# Swapping residues in a minibinder against a putative quinol monooxygenase

The target is a putative quinol monooxygenase from Stappia.

Target sequence: MTARPVPAPSPIPVEAPLPYTLVNIFTPTGGTADRLLDVQMQEMARMNEAAAEAGWLGNEVYWASDSSCLVVITRFTDAMAAANWRATPDFAAHLERIAPLIARVDSIPVELIASHSAQRG

Starting binder: HRRFIEFLLRFLELLRDFIRRLREDGASEDEIRRGARVFFQMQDDALAVPAEEDGSDESDDLVELFLENRGGLFTEDQVDEIIDEVLDA

This is the structural model for those sequences.
């Protein structure tokens, strides 16, 4: 019979509220990919404090490996915080700067279903 | 008490301001329409009208277009119709 010690607690608390997560996929207009990234970086620097006060938790920014789109994964404390932030003049100004560089945006709210980690030593 | 309608009216005000600024900057009609679509699509999930929302007190015709799509995401044709109404204002 096994009398082995109980495994250490999970490193991720199951009971913590899950963030509201949006995946934004930006397809740049022709020739604007580098400019879009530059503007995205400048805008995050400009908006960071105000967005954080509104419940923005951060983002992760990726190029597709073929450079076809910029993928931004953004998290908020909840869906209402996300909606409220996006209805601010600061966010509207952000869109004014990036929209001319974007041919299409796909904005996809996602839900964490599972998180798998490699556990081999 | 009408939290969704208040949000919607604020969104429409910001969208109109966004379009006005694009016009002041000399954007073409195609650029304005594309920008408005991006502005809308960046908030698509928040603009879906709750199925139980009662908007009967709202007199804004543009709000009525949103209420016609109760409980669902907007098609591209519906987005274009909303943008057309905003551009006419």

All structures and all changes in binding described here are computed predictions, with no measurement to confirm them.

## 1. D45Q

Binder D45, in helix 2, forms a salt bridge with target R86, hydrogen-bonds to Y20 and rests against P109.

The mutant ranks worse than the starting binder, which remains the working design. It cannot be placed reliably on the target. Glutamine is longer and neutral, so losing the charge pair with R86 is a likely cause.

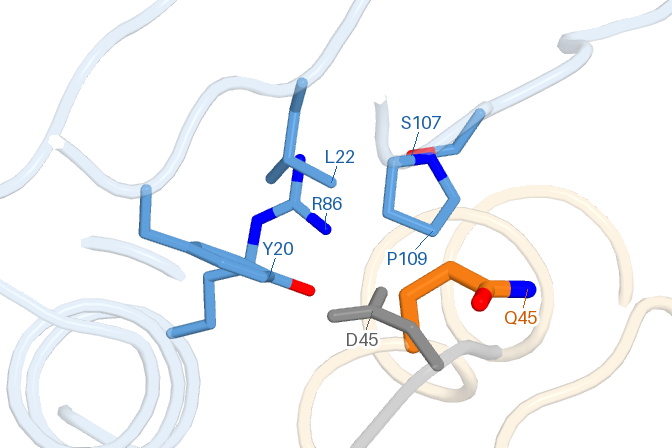
D45Q near target Y20, R86 and P109, with the old side chain gray, the new one orange and target residues blue. Dashes in these pictures mark polar contacts in a single prediction; the text counts only contacts that most of the models share.

## 2. G35Q

Binder G35, in helix 2, only grazes target A99.

Predicted affinity increases, and this becomes the working design. Q35 lies against target A99 and P100, and binder R34 gains a hydrogen bond to the A99 backbone. The side chain probably fills empty space while steadying the helix better than glycine.

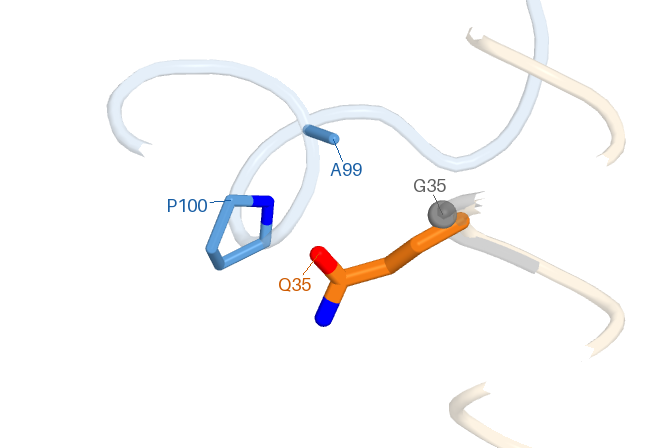
G35Q beside target A99 and P100.

## 3. E31W+A46D

In binder helix 2, E31 brushes target P100 and A46 sits against target A83.

The mutant ranks far worse and is dropped. No dependable binding arrangement emerges. Aspartate may bury a charge against A83, or tryptophan may be too bulky; the two effects cannot be separated.

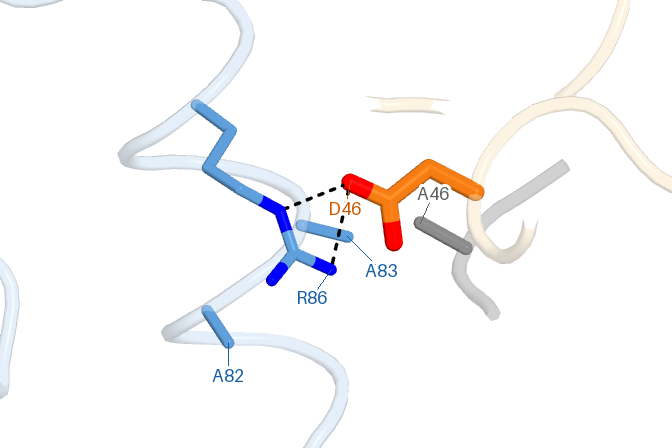
A46D with target A82, A83 and R86.

## 4. Q35A+M42F

Binder Q35 covers target A99 and P100. Binder M42 reaches among target N24, F26, L95 and V105, while its backbone hydrogen-bonds to R86.

Predicted binding is much weaker, so both swaps are discarded. The binder's placement becomes uncertain. Alanine likely gives up the packing of Q35, and a rigid ring may not fit where flexible methionine does.

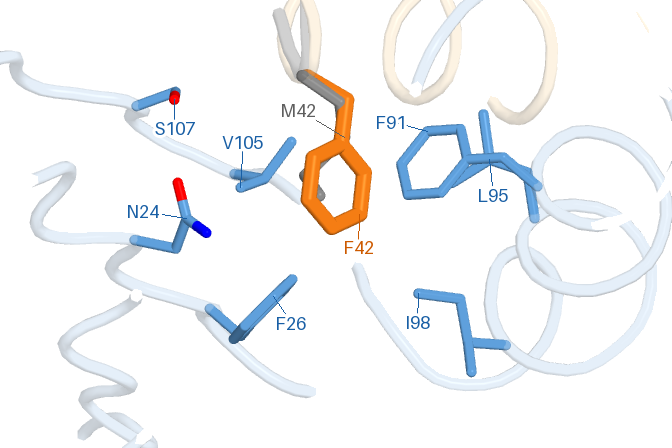
M42F among target N24, F26, L95 and V105.

## 5. Q41N+Q43H

In binder helix 2, Q41 touches target V105 and hydrogen-bonds to its backbone, while Q43 leans on target R86.

The pair is predicted to stabilize the complex and joins the working design. H43 keeps the R86 contact, hydrogen-bonds to that residue's backbone and reaches target F91. N41 only skims target V105 and S107. Binder E76 gains a salt bridge with target R104, and binder L14 loses target T88. The histidine ring plausibly helps by combining packing with hydrogen bonding, but neither swap is tested alone.

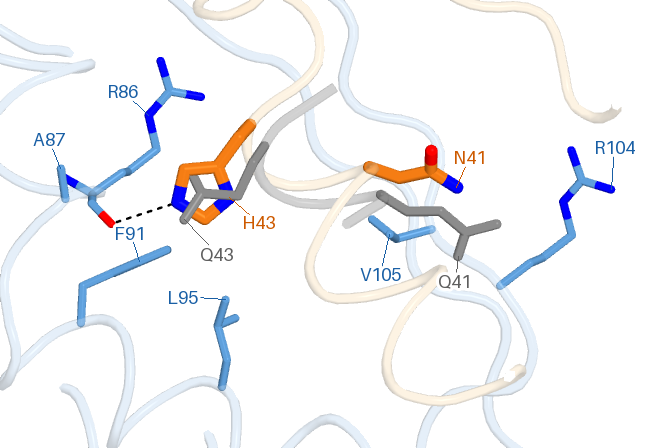
Q41N+Q43H with target R86, F91 and V105.

## 6. F7R+M42I

Binder F7, in helix 1, lies over target A83 and A87. Binder M42 fills its pocket, which now includes target F91.

Predicted affinity decreases, and the working design stands. R7 makes only glancing contact with target M80 and A83, I42 misses target V105, and the bridge from binder E76 disappears. Arginine may suit the alanine patch poorly, and branched isoleucine may lack methionine's reach.

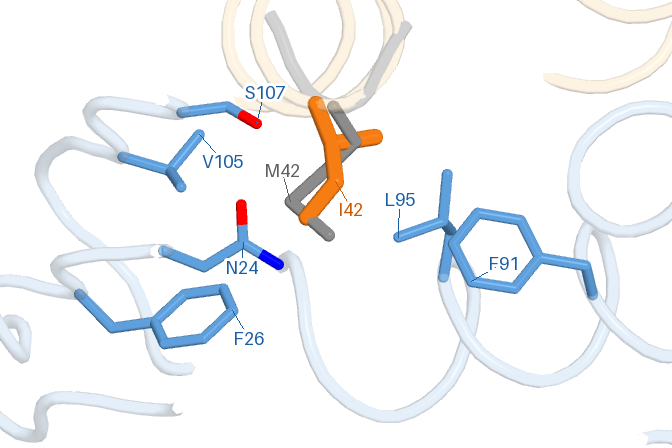
M42I among target N24, F26, F91, L95 and V105.

## 7. R34Y+N41T

Binder R34, in helix 2, hydrogen-bonds to the backbone of target A99, P100 and I102. Binder N41 hardly meets target V105 and S107.

This mutant is expected to be a much weaker binder and is set aside. The model finds no convincing fit. Tyrosine cannot reproduce arginine's fan of hydrogen-bond donors, which makes it the likelier culprit, though threonine may contribute.

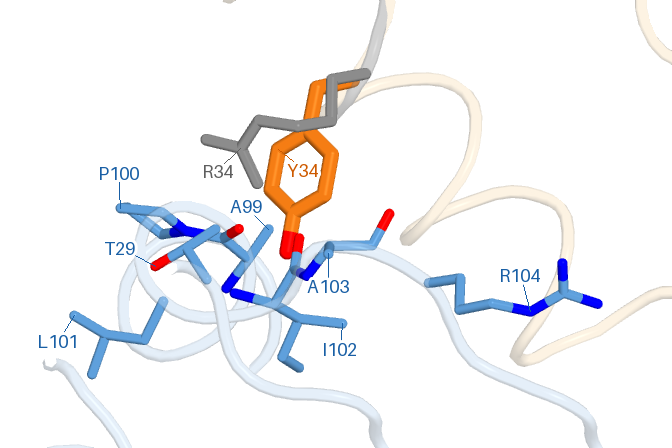
R34Y overlaid on the earlier complex, near target A99, P100 and I102.

## 8. F7Y+H43Y

Binder F7 covers target A83 and A87. Binder H43 contacts target R86 and F91 and hydrogen-bonds to the R86 backbone.

The mutant ranks far worse, and neither tyrosine is kept. The binder settles in a different position, with Y7 just reaching target P89 and Y43 against target A92 and L95. Perhaps the original arrangement has no room for one or both larger side chains.

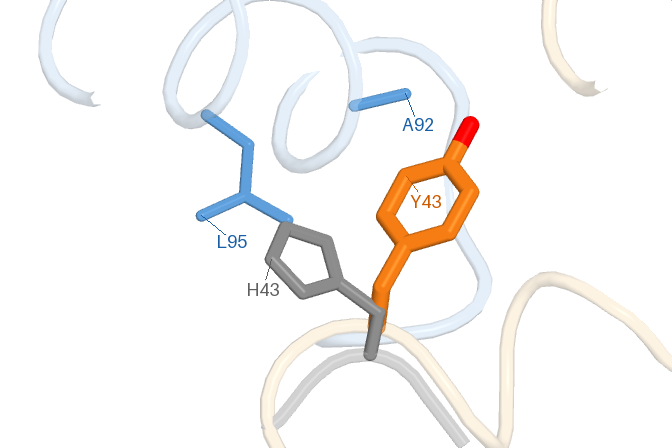
H43Y with the two binders overlaid, beside target A92 and L95.

## 9. D44N+P50V

Neither D44 nor P50, both in binder helix 2, holds a lasting contact with the target.

Predicted binding is stronger, and both swaps enter the working design. N44 still has no stable partner, but V50 meets target M80. Binder V49 now touches target Y20 and A79, and binder E53 reaches M80, although the bridge between binder E76 and target R104 is lost. Removing proline may let the helix lie along this largely nonpolar patch. A contribution from neutralizing D44 cannot be excluded.

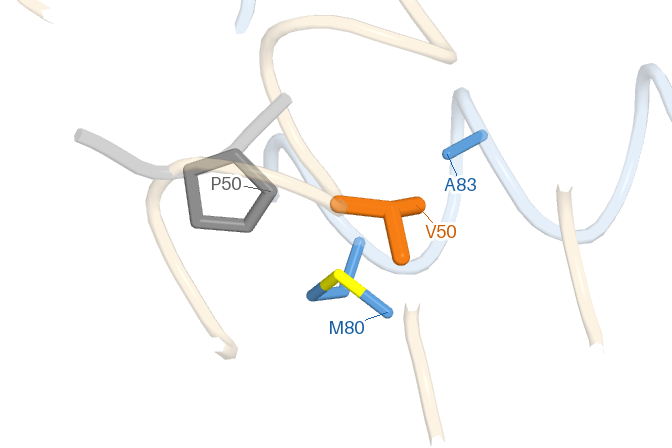
P50V with the two binders overlaid, near target M80 and A83.

## 10. L14F

Binder L14, in helix 1, touches target A87.

Predicted affinity is essentially unchanged, so leucine stays. F14 extends to target T88 and P89 as well, but the added contact may be too shallow to matter.

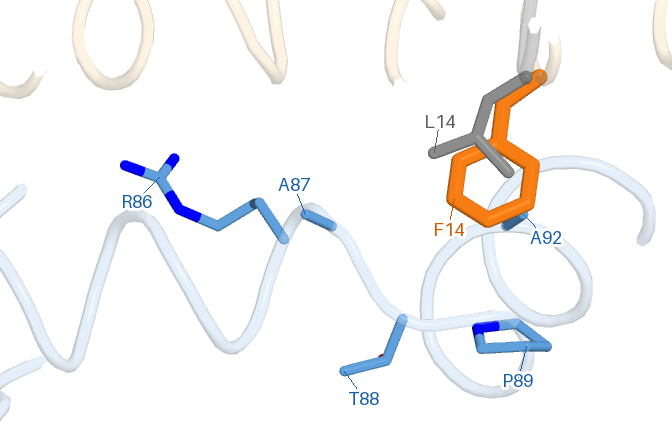
L14F beside target A87, T88 and P89.

## 11. F18Y

Binder F18, in helix 1, rests on target L95 and E96.

The swap is predicted to destabilize the complex and is rejected. Y18 keeps E96 but loses L95. Accommodating the polar hydroxyl probably draws the ring away from the leucine.

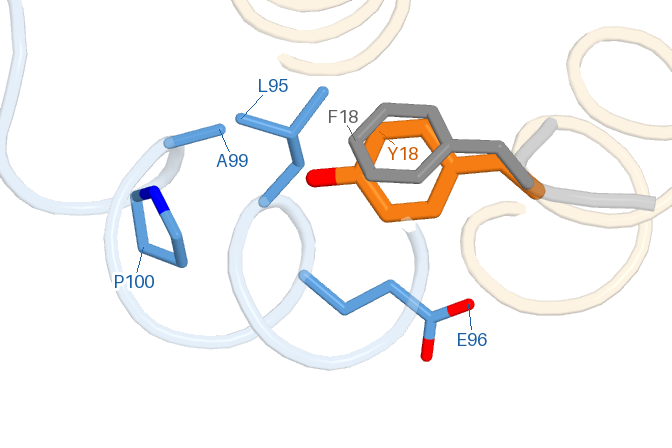
F18Y beside target L95 and E96.

## 12. V49I

Binder V49, in helix 2, contacts target Y20, A79 and M80.

The mutant ranks about level with the working design, which keeps valine. I49 adds target A83, while binder D45 and A46 pick up target L22 and R86, respectively. These gains bring no clear benefit, suggesting that valine covers the patch well enough.

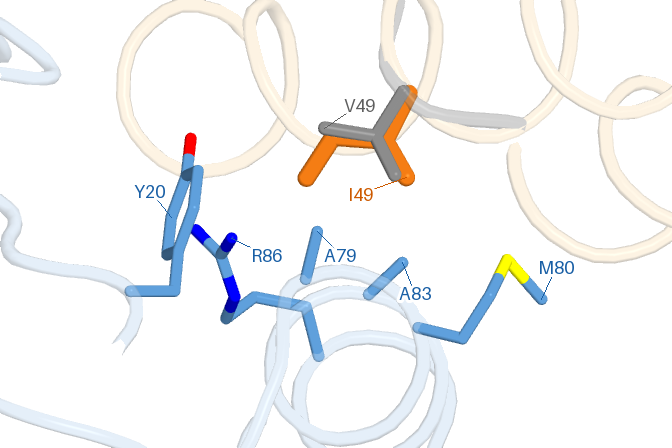
V49I among target Y20, A79, M80 and A83.

## 13. R34H

Binder R34 hydrogen-bonds to the target backbone along A99, P100 and I102.

Predicted affinity falls, and arginine is retained. H34 bonds only to the I102 backbone and touches target A103, while binder M42 loses target N24 and F91. Like tyrosine, histidine seems unable to replace a long, charged donor facing several backbone carbonyls.

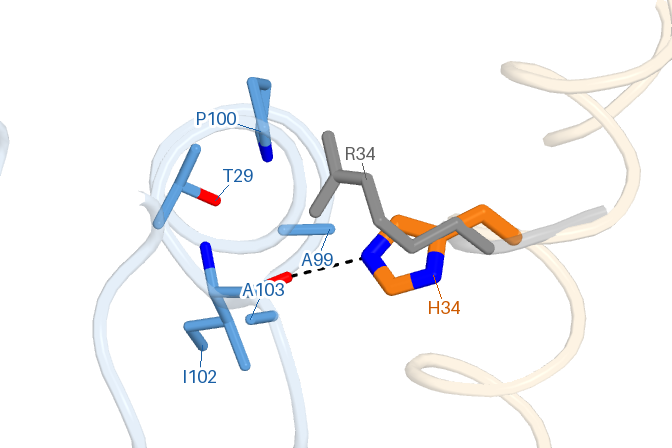
R34H near target A99, P100, I102 and A103.

## 14. F18L+R70Y

Binder F18 lies on target L95 and E96. Binder R70, in a loop, has no persistent target contact.

The mutant is expected to be a weaker binder and is not carried forward. L18 scarcely reaches target E96, Y70 stays off the interface, and binder N41 gains a hydrogen bond to the target V105 backbone. As with F18Y, contact with target L95 vanishes. That is the likely cost, though R70Y could also matter.

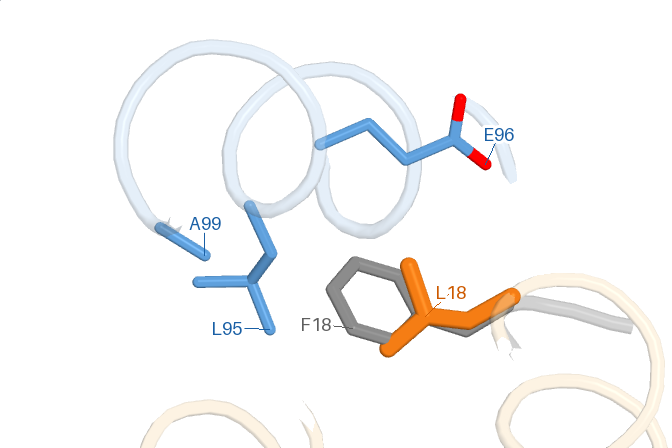
F18L beside target L95 and E96.

## 15. E53L

Binder E53, in helix 2, lies against target M80.

Predicted binding holds about steady, and glutamate stays. L53 touches the same methionine, so a nonpolar side chain apparently offers little extra here.

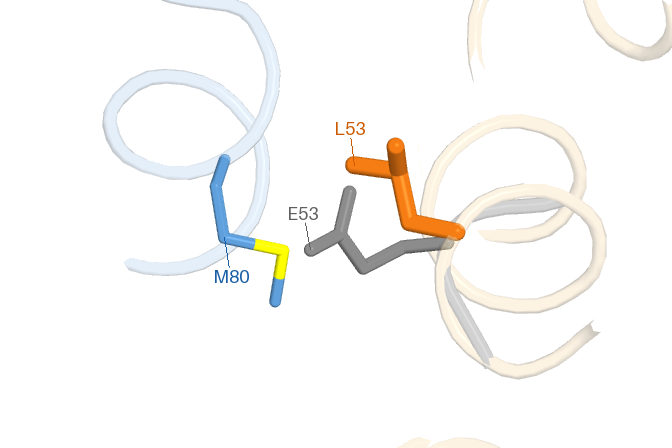
E53L beside target M80.

## 16. V38I+V50F

In binder helix 2, V38 nestles among target A99, I102 and V105, and V50 touches target M80.

The mutant ranks worse, leaving both valines in place. I38 keeps the same partners and F50 adds target A83, but binder R34 loses its hydrogen bond to the target P100 backbone. Extra bulk at either site may nudge the helix out of position.

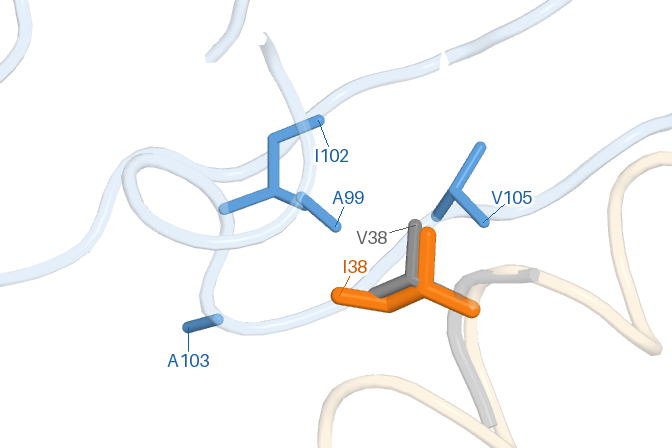
V38I among target A99, I102 and V105.

## 17. V49I+E53A

Binder V49 contacts target Y20, A79 and M80, and binder E53 also touches M80.

Predicted affinity stays about the same, and neither swap is adopted. I49 again adds target A83, binder A46 gains target R86, and A53 nearly loses M80. Since V49I alone is also neutral, the side chain at 53 probably contributes little.

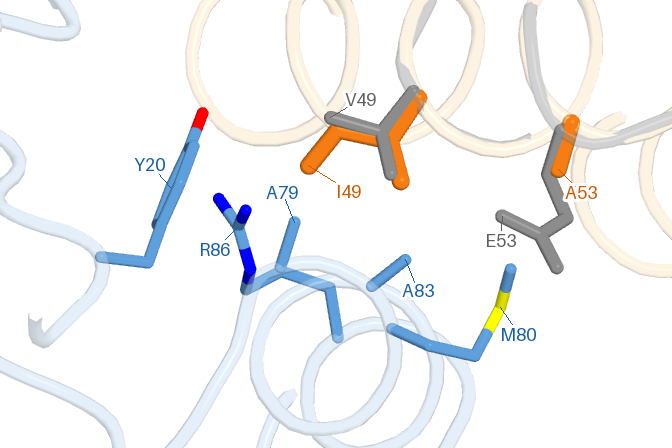
V49I+E53A with target Y20, A79, M80 and A83.

## What this target wants from a binder

The best design is mutant 9, carrying G35Q+Q41N+Q43H+D44N+P50V. It ranks far better than the starting binder, and its interface is predicted with confidence.

Final binder: HRRFIEFLLRFLELLRDFIRRLREDGASEDEIRRQARVFFNMHNDALAVVAEEDGSDESDDLVELFLENRGGLFTEDQVDEIIDEVLDA

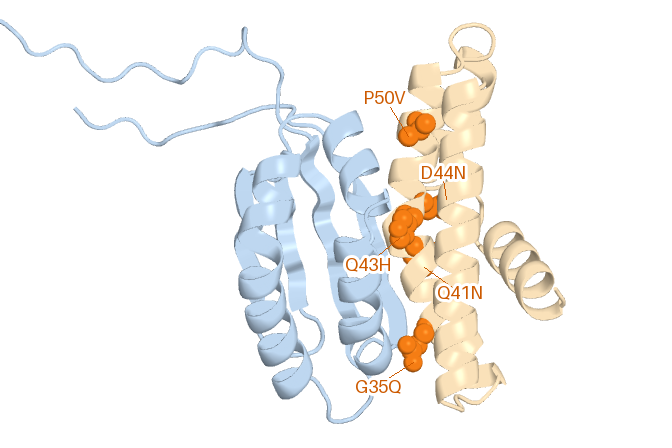
The final complex, with the target pale blue, the binder pale orange and side chains that differ from the start as orange spheres.

Binder helix 2 carries most of the interface. The predictions favor arginine at 34 to bond with the target backbone from A99 to I102, glutamine over glycine at 35, and aspartate at 45 to pair with target R86 and Y20. On evidence from paired swaps, they also favor compact valine at 38, flexible methionine at 42 in the pocket by target F26 and L95, histidine at 43, alanine at 46, and valine at 50 against target M80. Valine and isoleucine serve equally at 49.

In binder helix 1, the predictions favor phenylalanine at 18 against target L95 and, less certainly, at 7 over target A83 and A87. Binder F39 on target A92 and L95, R10 on the A87 backbone and R21 paired with E96 also contribute contacts but are never varied. Binder positions 14 and 53 tolerate the swaps tried.

The predictions argue against neutralizing binder D45, replacing R34 with a ring, or adding a hydroxyl to F18. More tentatively, they disfavor proline at 50, charge against the target's alanine patch, and extra bulk at 38, 42 or 43. Added contacts alone do not ensure stronger predicted binding.